Substitutions in an antibody Fv modelled against a RelE/ParE family toxin

The target was a RelE/ParE family toxin of a type II toxin-antitoxin system from Sphingomonas adhaesiva, possibly a single domain of it. The site examined spanned part of a helix, the loop following it, and neighbouring strands and loops. All structures and outcomes described here were computed, and none rests on a binding measurement.

Target sequence: MYRDGLERHGVDQAEAYAAGFWETVAFLADFPRAARLRQEVDPPVRAHPYRSHLIVYEIEEDGIAILRIPHAREVWAAD

Starting Fv: VH: EVQLVQSGAEVKKPGESLKISCKGSGYTFTNSYIGWVRQMPGKGLEWMGFIYPEDSKTNYAPSFQGQVTISADKSISTAYLQWSSLKASDTAMYYCARQDVEEPYPYYDSWGQGTLVTVSS VL: DIQMTQSPSSLSASVGDRVTITCRASQSINDFLAWYQQKPGKAPKLLIYAASSLQSGVPSRFSGSGSGTDFTLTISSLQPEDFATYYCQQLHSYFYTFGQGTKVEIK

Backbone model:
């Protein structure tokens, strides 16, 4: 019973994290110019935090192209 | 200089329709999101939603989805906020605000002067 | 959606006082936070963006700090023109939520 509750709780949190991530990606695909513009790189890219990660992407004709998703704890401070 | 100029105050009755405007000048209008913010008498600021005028794509706060329509006419650099049937609870000051898509961070750097909408019998 | 809680809801202060206003997000918004000043009958005015960056033309007595969930607006030496209501706003995701506001009144 106790172990089942912990396992179910962990699955529920993982599902919420994943749902929130895809909601954030959908937001960026819908409004790609709302996120931070990193002009210090060439070509410039957009970067948007989600929890402990940073979604780094470029704007394309029909949406976005995700380039990488690094861990965000210290990266935004170095920008 | 960047300016957002809103249409004048409105006095309406419940059930009437209304469309208020926000005209941008001094910048490329399609290089921004235009947001709408409600302030009920004596209350704080409430974010209603925004539009990207270039493609007319809209984003609404959940409590305003289906209650108002945000639109834009990029050919005249104007955004709109519209009600099909006003309620007394729509009495408020309405602001438009600009988010420049060329800035590194989102924020509202320019605001319209506000449009007071009064809905009473 | 992300809730923003400001504290205090109001305060009384004298000219020259150091004033601190806090804003807490219900989940991390990184540094996607702005501060606005509103005087009665006027539109809001941007003070601080990206949590700590001072908008052009805003006096240096205004400063912002914080990241993640806890943010602070500080007025180092309150001036007569600073008596107003202050709002934080998160711009991290779909719904750009405002805090409920903090009214700064003359003592």
């Amino acid at each position: 019973m106790y172990r089942d509750g912990l396992e179910r709780h962990g699955v529920d949190q993982a599902e919420a994290y994943a749902a929130g991530f895809w909601e954030t990606v959908a937001f960026l695909a819908d409004f790609p110019r709302a996120a931070r513009l990193r002009q210090e790189v060439d070509p410039p890219v957009r970067a948007h935090p989600y929890r402990s990660h940073l979604i780094v992407y470029e704007i394309e004709e029909d949406g976005i192209a995700i380039l990488r998703i690094p861990h965000a704890r210290e990266v935004w401070a170095a920008d | 200089e960047v300016q957002l100029v809103q249409s004048g105050a409105e006095v309406k009755k419940p059930g009437e329709s209304l469309k208020i405007s926000c005209k941008g000048s001094g910048y490329t209008f399609t290089n921004s999101y235009i947001g709408w913010v409600r302030q009920m008498p004596g209350k704080g600021l409430e974010w209603m939603g925004f539009i990207y005028p270039e493609d007319s794509k809209t984003n609404y706060a959940p409590s305003f989805q289906g209650q108002v329509t945000i639109s834009a006419d990029k050919s005249i650099s104007t955004a709109y906020l519209q009600w099909s049937s006003l309620k007394a609870s729509d009495t408020a000051m309405y602001y438009c605000a600009r988010q420049d898509v060329e800035e590194p961070y989102p924020y509202y750097d320019s605001w319209g002067q506000g449009t007071l909408v009064t809905v009473s019998s | 959606d992300i809730q923003m809680t400001q504290s205090p809801s109001s305060l009384s202060a004298s000219v020259g006082d150091r004033v601190t206003i806090t804003c807490r997000a219900s989940q991390s918004i990184n540094d996607f936070l702005a501060w606005y000043q509103q005087k009665p009958g006027k539109a809001p005015k941007l003070l601080i963006y990206a949590a700590s960056s001072l908008q052009s033309g805003v006096p240096s007595r205004f400063s912002g700090s914080g990241s993640g969930t806890d943010f602070t607006l500080t007025i180092s030496s309150l001036q007569p023109e600073d008596f107003a209501t202050y709002y934080c706003q998160q711009l991290h995701s779909y719904f750009y939520t405002f805090g409920q506001g903090t009214k700064v009144e003359i003592k």

Residues were numbered sequentially along each chain, not by an antibody scheme. Each design was made from the current lead, initially the starting Fv, and compared with it.

The first design carried heavy-chain p.Pro106Ile in CDR-H3. The starting Fv could not be placed reliably on the toxin, so no contacts could be assigned to Pro106. The substitution was predicted to be strongly beneficial, and the design became the current lead. Ile106 lay against target Ala35 and Arg36. Its branched hydrocarbon side chain probably suited the alanine and the aliphatic stem of the arginine, although removing proline may also have let the loop change shape.

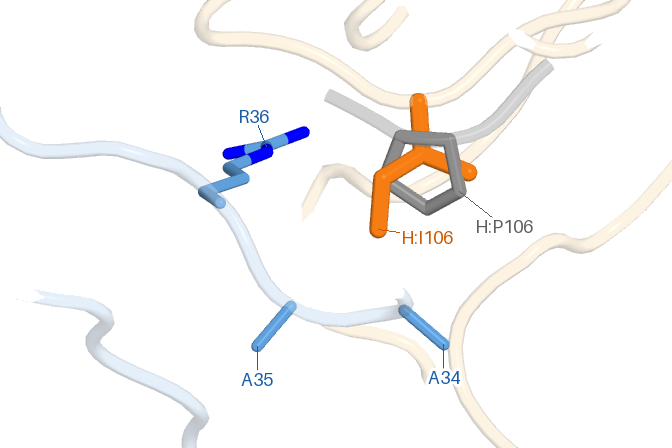
Heavy-chain p.Pro106Ile beside target Ala34, Ala35 and Arg36, with the old side chain in gray, the new one in orange and target residues in blue. In every panel, a dashed line is a polar contact in that particular model; the description keeps to bonds found in a majority of the models.

Light-chain p.Tyr94Arg replaced a CDR-L3 tyrosine that rested on Glu23, Thr24 and Phe27 of the target and hydrogen-bonded to Thr24. Predicted binding was improved, and the substitution was carried forward. Arg94 gave up the Glu23 and Thr24 contacts but stayed on Phe27 and formed a salt bridge with target Asp30, against which heavy-chain Lys57 now also packed. Arginine plausibly suited this helix because its long stem could cover the aromatic ring while its charged tip reached the acid.

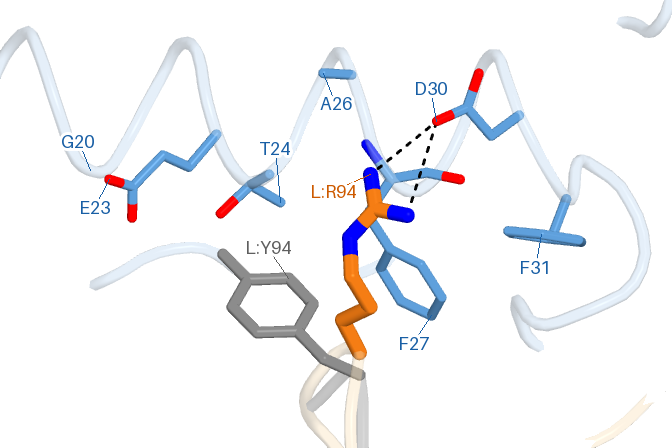
Light-chain p.Tyr94Arg with target Glu23, Thr24, Phe27 and Asp30.

Heavy-chain p.Gln99Leu/p.Pro104Val was combined with light-chain p.Asn30Trp/p.Arg94Leu. In the heavy chain, Gln99 had grazed target Arg33 and Ala34, and Pro104 had made a backbone hydrogen bond with target Leu37. In the light chain, Asn30 had touched target Pro49, and Arg94 had engaged target Phe27 and Asp30. The design underperformed in silico and was set aside. Leu99 had no stable contact, Val104 kept the backbone bond, and Trp30 extended to target Arg51, Leu54 and Ala72. Leu94 packed on target Glu23 and Phe27 but could not form the salt bridge, and heavy-chain Ile106 left target Arg36. These losses may have outweighed the added nonpolar contact.

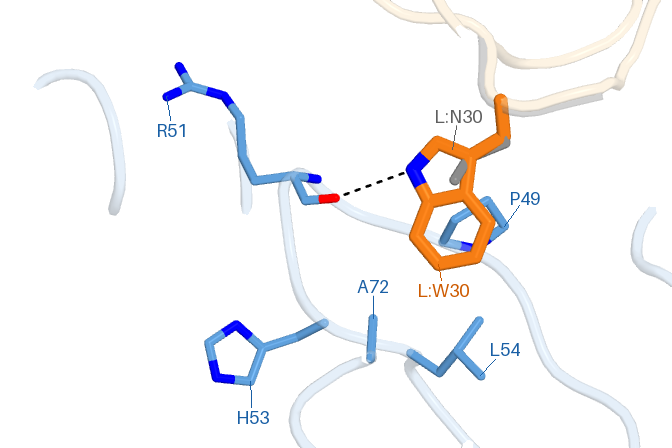
Light-chain p.Asn30Trp with target Pro49, Arg51, Leu54 and Ala72.

Another design paired heavy-chain p.Tyr33Thr with light-chain p.Asn30His/p.Ser93Val/p.Arg94Phe. Tyr33, in CDR-H1, had covered target Phe31, Arg33 and Ala34 and hydrogen-bonded to the backbone of that loop. Ser93 had only brushed target Phe27, while Asn30 and Arg94 sat as before. The combination was predicted to be highly damaging. Thr33 made no lasting contact, and neither Phe94 nor heavy-chain Lys57 formed a salt bridge with target Asp30. His30 gained a backbone bond to target Arg51, and Val93 stayed peripheral. Losing the tyrosine's reach together with the charge pairing was a likely cause, though their shares could not be separated.

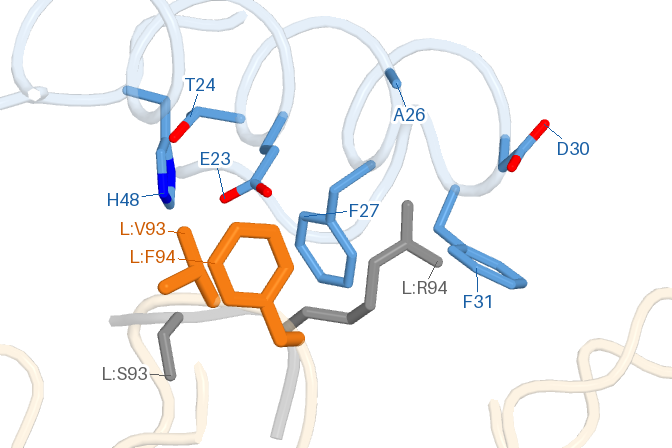
Light-chain p.Ser93Val/p.Arg94Phe with target Glu23, Thr24, Phe27, Asp30 and His48.

Light-chain p.Ala50Ser altered a CDR-L2 residue in marginal contact with target Arg36. It was predicted to be neutral and was not retained. Ser50 hydrogen-bonded to Arg36, but such a bond may do little more than replace one to water.

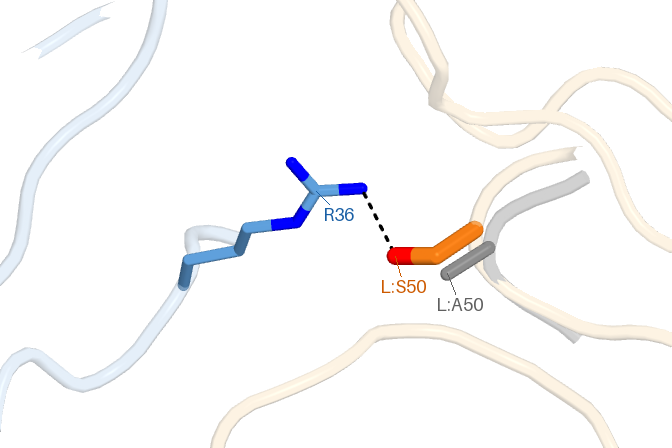
Light-chain p.Ala50Ser beside target Arg36.

Heavy-chain p.Glu102Asp/p.Pro104Gln/p.Tyr105Glu was tested with light-chain p.Phe32Met. Glu102 had skirted target Leu37 and Gln39, Pro104 had bonded to the Leu37 backbone, and Tyr105 had leaned on target Arg36. Phe32 had packed against target Arg36, His48 and Pro49. The set was expected to enhance affinity, and all four substitutions entered the current lead. Glu105 kept the packing on Arg36 and added a salt bridge, Gln104 hydrogen-bonded to Gln39, Met32 preserved the phenylalanine's contacts, and Asp102 remained marginal. Light-chain His92 also gained contacts with target His48 and Pro49, and light-chain Asn30 bonded to the backbone of target Arg51, although light-chain Asp31 lost a hydrogen bond to Arg36. Charge complementarity at Arg36 was an attractive explanation, but no substitution was tested alone.

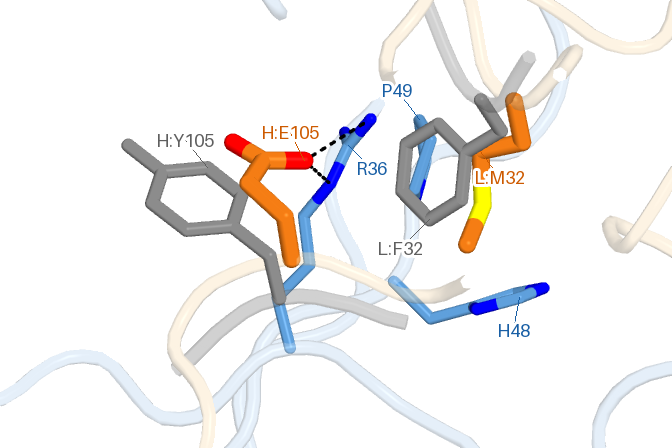
Light-chain p.Phe32Met and heavy-chain p.Tyr105Glu with target Arg36, His48 and Pro49.

The next design joined heavy-chain p.Phe50Met/p.Gln104Pro to light-chain p.Ser28Gly/p.Tyr96Ala. Phe50 had rested on target Phe31, and Gln104 had bonded to target Gln39. Ser28 had lightly touched target Arg51, as Tyr96 had target Phe27 and Ala34. Predicted binding was reduced. Met50 still met Phe31, but Gly28 and Ala96 had no persistent contacts. Pro104 lay on target Ala34, Ala35 and Arg36, while heavy-chain Ile106 lost its packing there and heavy-chain Tyr33 lost its bond to the Phe31 backbone. This suggested a less favourable seating of CDR-H3, which could not be blamed on proline alone because earlier leads had contained it.

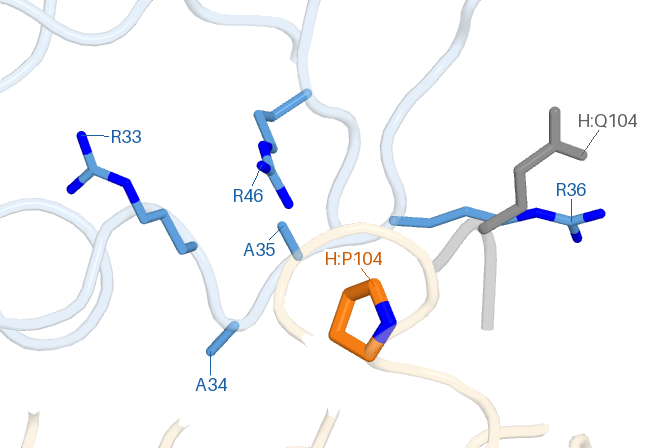
Heavy-chain p.Gln104Pro, with the old binder laid onto the new pose, near target Arg33, Ala34, Ala35, Arg36 and Arg46.

Light-chain p.Asn30Ser shortened a CDR-L1 residue that touched target Pro49 and hydrogen-bonded to the backbone of target Arg51. Predicted binding was unchanged, and the current lead stood. Ser30 kept only the Pro49 contact, implying that the hydrogen bond contributed little.

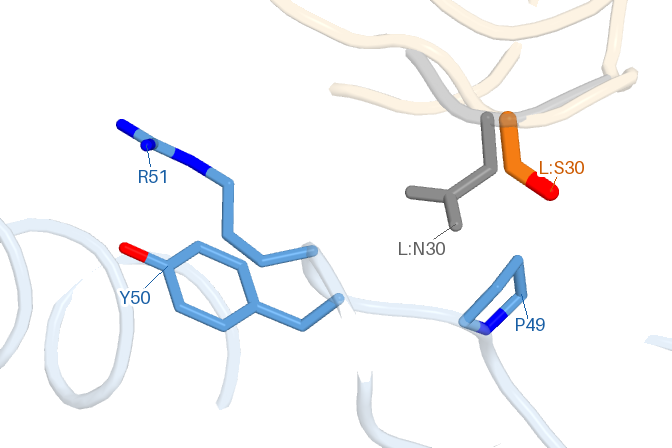
Light-chain p.Asn30Ser with target Pro49, Tyr50 and Arg51.

Light-chain p.Tyr96Ser removed the CDR-L3 ring that grazed target Phe27 and Ala34. The substitution was predicted to be tolerated but was not kept. Ser96 had no regular partner on the target. Heavy-chain Gln104 and Glu105 gained polar contacts with target Leu37 and Arg38, respectively, while light-chain Met32 and His92 lost packing on target Arg36 and His48. The tyrosine appeared dispensable, with these shifts perhaps cancelling.

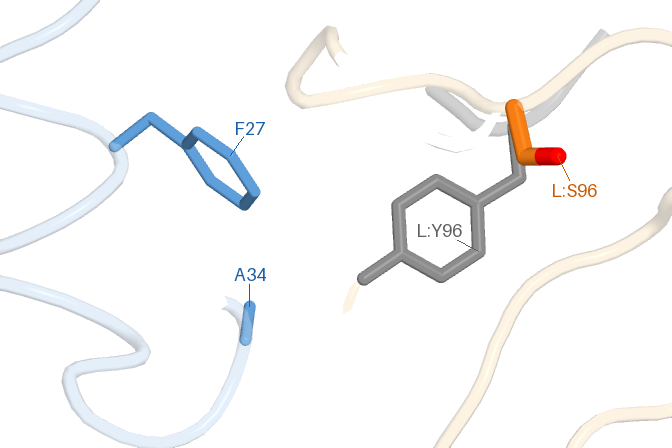
Light-chain p.Tyr96Ser near target Phe27 and Ala34.

Light-chain p.Asn30Asp put a negative charge in place of the amide that contacted target Pro49 and the Arg51 backbone. It was predicted to be neutral, so asparagine remained. The aspartate stayed on Pro49 and exchanged the backbone bond for a salt bridge with target Arg36. That arginine was already paired with heavy-chain Glu105 and light-chain Asp31, so another acid probably had little to add.

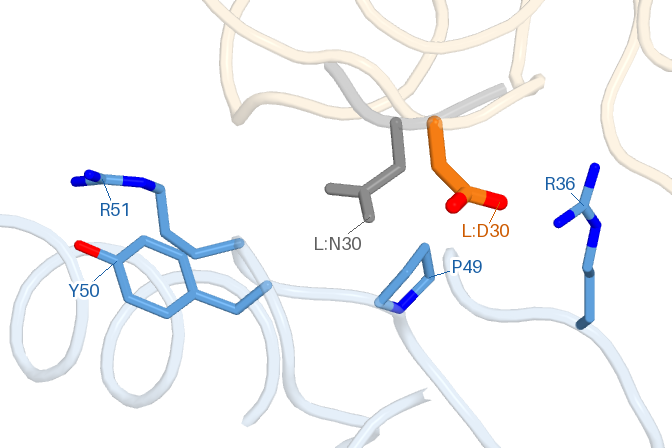
Light-chain p.Asn30Asp with target Arg36, Pro49 and Arg51.

Heavy-chain p.Tyr33His/p.Phe50Leu/p.Lys57Arg was combined with light-chain p.Arg94Tyr. Tyr33 had gripped the target loop from Phe31 to Ala34, and Phe50 and Lys57 had packed on target Phe31. Lys57 and Arg94 had each formed a salt bridge with target Asp30, and Arg94 had also engaged target Ala26 and Phe27. The design was expected to reduce affinity sharply. Leu50 still touched Phe31, but His33 lost the backbone bonds and the contact with target Arg33. Arg57 remained against Asp30 without a salt bridge, and Tyr94 offered that acid only a hydrogen bond, despite further contacts along the helix. Weaker anchoring of both the loop and Asp30 was the probable cost.

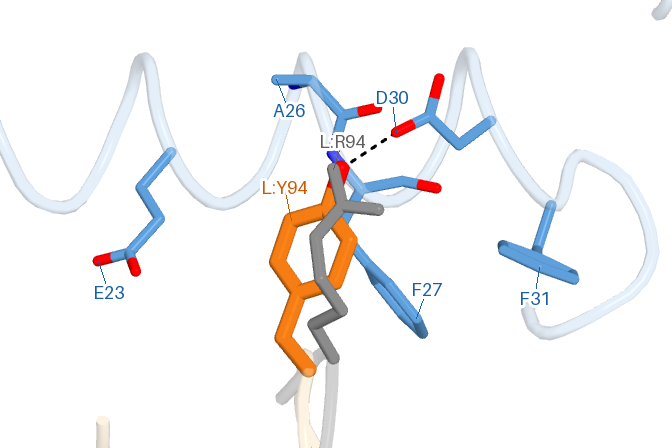
Light-chain p.Arg94Tyr with target Glu23, Ala26, Phe27 and Asp30.

Heavy-chain p.Lys57Met was then tested with light-chain p.Asn30Trp/p.Met32Gln/p.Arg94Lys. These replaced the basic residues paired with target Asp30, the asparagine beside target Pro49 and Arg51, and the methionine spanning target Arg36, His48 and Pro49. The design underperformed in silico by a wide margin. Met57 kept its packing but no polar bonds, and Lys94 touched only target Phe27, so a positive charge alone did not preserve the bridge. Gln32 retained only Pro49, and light-chain His92 and heavy-chain Ile106 also lost contacts. Trp30 spread as far as target Leu54 and Ala72, but this outlying surface apparently could not compensate for losses at the centre.

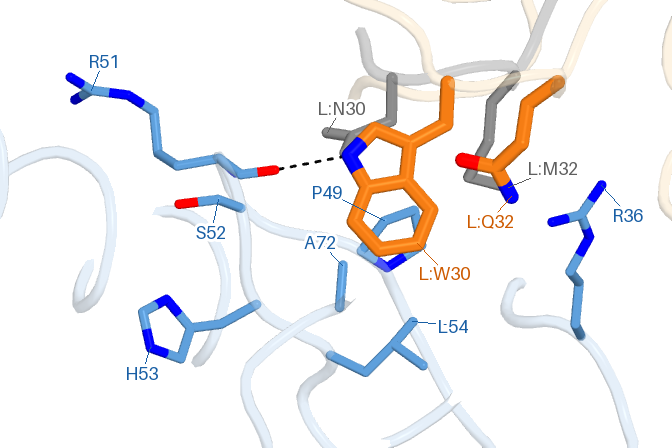
Light-chain p.Asn30Trp/p.Met32Gln with target Arg36, Pro49, Arg51, Leu54 and Ala72.

Heavy-chain p.Asn59Phe enlarged a CDR-H2 residue lying against target Phe31. The substitution was predicted to be deleterious. Phe59 contacted both Phe27 and Phe31 of the target, but light-chain Arg94 lost its salt bridge with target Asp30 and its bond to the Ala26 backbone. Light-chain Asn30 also released target Arg51. The ring may have crowded Arg94 out of position, so that a seemingly good aromatic match came at the expense of a more useful interaction.

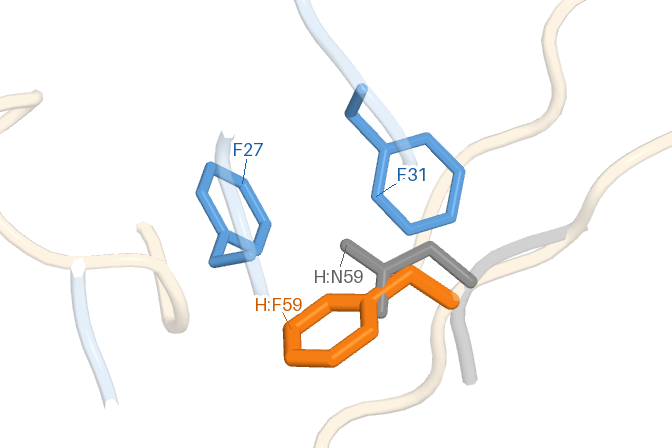
Heavy-chain p.Asn59Phe with target Phe27 and Phe31.

Heavy-chain p.Gln99His changed a CDR-H3 residue that only just reached target Arg33 and Ala34. Predicted binding was essentially unchanged, and glutamine was kept. His99 packed on Ala34, a gain presumably too small to matter.

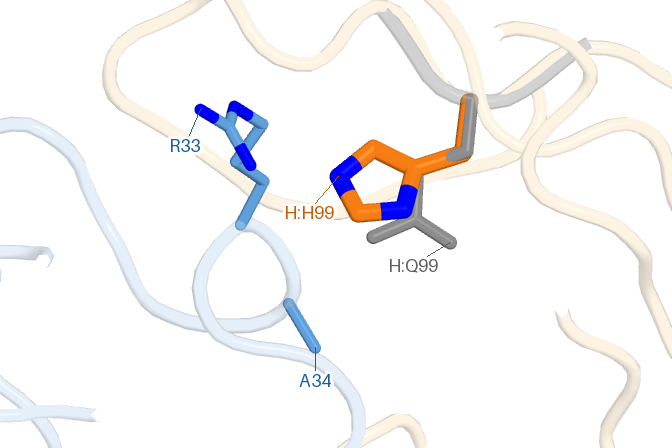
Heavy-chain p.Gln99His near target Arg33 and Ala34.

A further design combined heavy-chain p.Asn59Ser/p.Glu103Asp with light-chain p.Asp31Leu/p.Arg94His. Asn59 had touched target Phe31, and Glu103 had brushed target Leu37. Asp31 and Arg94 had formed salt bridges with target Arg36 and Asp30, respectively. The combination was expected to reduce affinity. Ser59 and Asp103 behaved like their predecessors, but Leu31 lost contact, and His94 engaged target Glu23 and Phe27 without reaching Asp30. Heavy-chain Glu105 and light-chain Met32 also stopped packing on Arg36. The loss of charge pairs on both sides of the site was the likeliest reason.

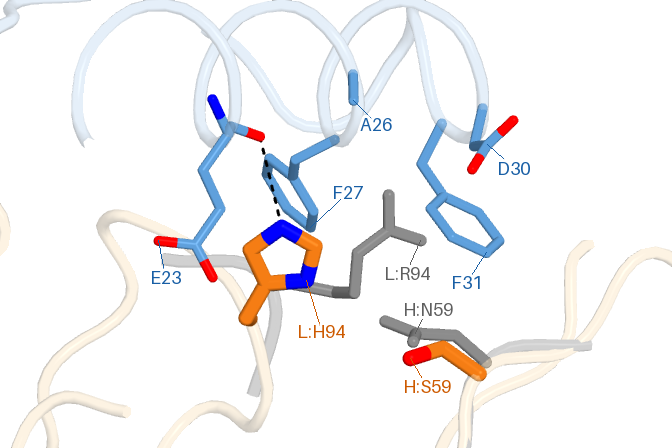
Light-chain p.Arg94His and heavy-chain p.Asn59Ser with target Glu23, Phe27, Asp30 and Phe31.

Heavy-chain p.Thr58Trp altered a CDR-H2 residue at the fringe of target Phe31. It was predicted to be tolerated, without benefit, and was not adopted. Trp58 made no closer contact, probably because the side chain pointed away from the toxin.

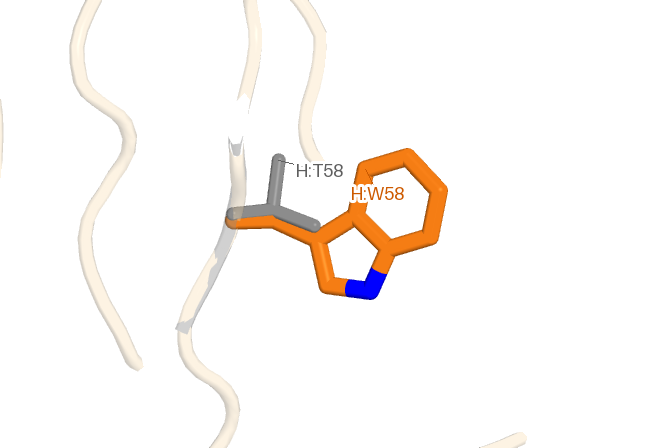
Heavy-chain p.Thr58Trp, with no target residue close enough to be drawn.

Heavy-chain p.Asp102Ser removed a CDR-H3 charge in faint contact with target Leu37 and Gln39. The substitution was predicted to be neutral and left the current lead in place. Ser102 still grazed Leu37, and heavy-chain Gln104 gained a backbone bond to it. The acid therefore seemed unimportant.

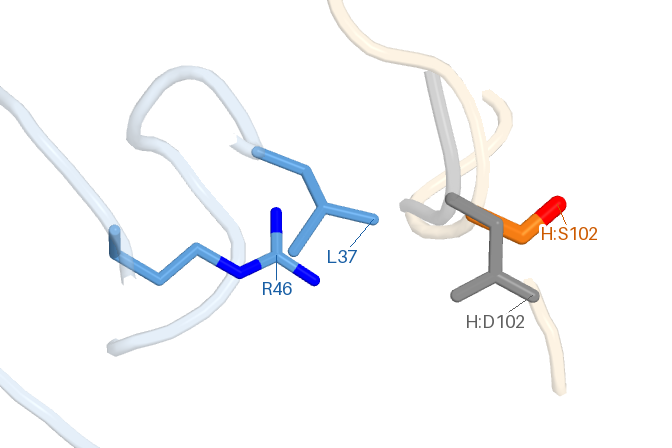
Heavy-chain p.Asp102Ser near target Leu37 and Arg46.

The best design overall carried heavy-chain p.Glu102Asp/p.Pro104Gln/p.Tyr105Glu/p.Pro106Ile and light-chain p.Phe32Met/p.Tyr94Arg. It greatly outperformed the starting Fv in silico, and its interface was modelled with confidence.

Final Fv: VH: EVQLVQSGAEVKKPGESLKISCKGSGYTFTNSYIGWVRQMPGKGLEWMGFIYPEDSKTNYAPSFQGQVTISADKSISTAYLQWSSLKASDTAMYYCARQDVDEQEIYYDSWGQGTLVTVSS VL: DIQMTQSPSSLSASVGDRVTITCRASQSINDMLAWYQQKPGKAPKLLIYAASSLQSGVPSRFSGSGSGTDFTLTISSLQPEDFATYYCQQLHSRFYTFGQGTKVEIK

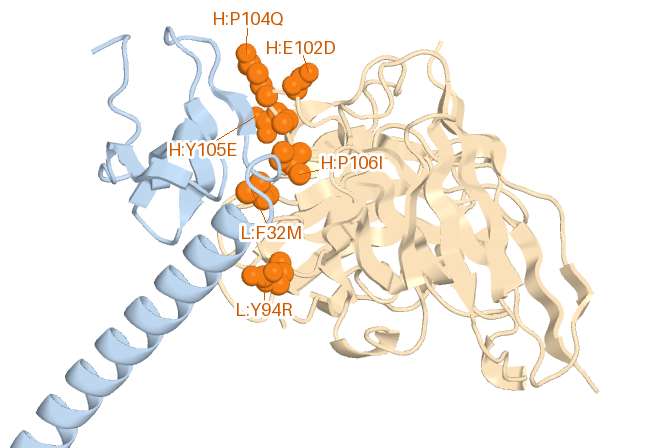
The final complex, with the target in pale blue, the binder in pale orange and side chains that differ from the start as orange spheres.

The predictions favoured a binder that met target Asp30 with basic residues and target Arg36 with acidic ones, with close packing in between. The best-supported choices, each introduced alone, were isoleucine at heavy-chain 106, against target Ala35 and Arg36, and arginine at light-chain 94, across target Phe27 and Asp30. Heavy-chain Lys57 completed the pairing at Asp30, while heavy-chain Glu105 and light-chain Asp31 served Arg36. The target loop from Phe31 to Ala34 was held by heavy-chain aromatics: Tyr33, which also bonded to its backbone, Phe50 on Phe31, and Tyr52 on Arg33. Light-chain Met32 and His92 covered target His48 and Pro49, and heavy-chain Val101 and Gln104 bonded to target Arg46 and Gln39. Support for these other positions came only from modelled contacts or combined substitutions.

The predictions disfavoured a bulky aromatic at heavy-chain 59, combinations that replaced heavy-chain Tyr33 or unseated heavy-chain Ile106, and any trade of the salt bridges at target Asp30 for more nonpolar contact. Light-chain 30, 50 and 96 and heavy-chain 58, 99 and 102 accepted the single substitutions tried, but extra bonds or bulk at these margins brought no predicted gain in affinity.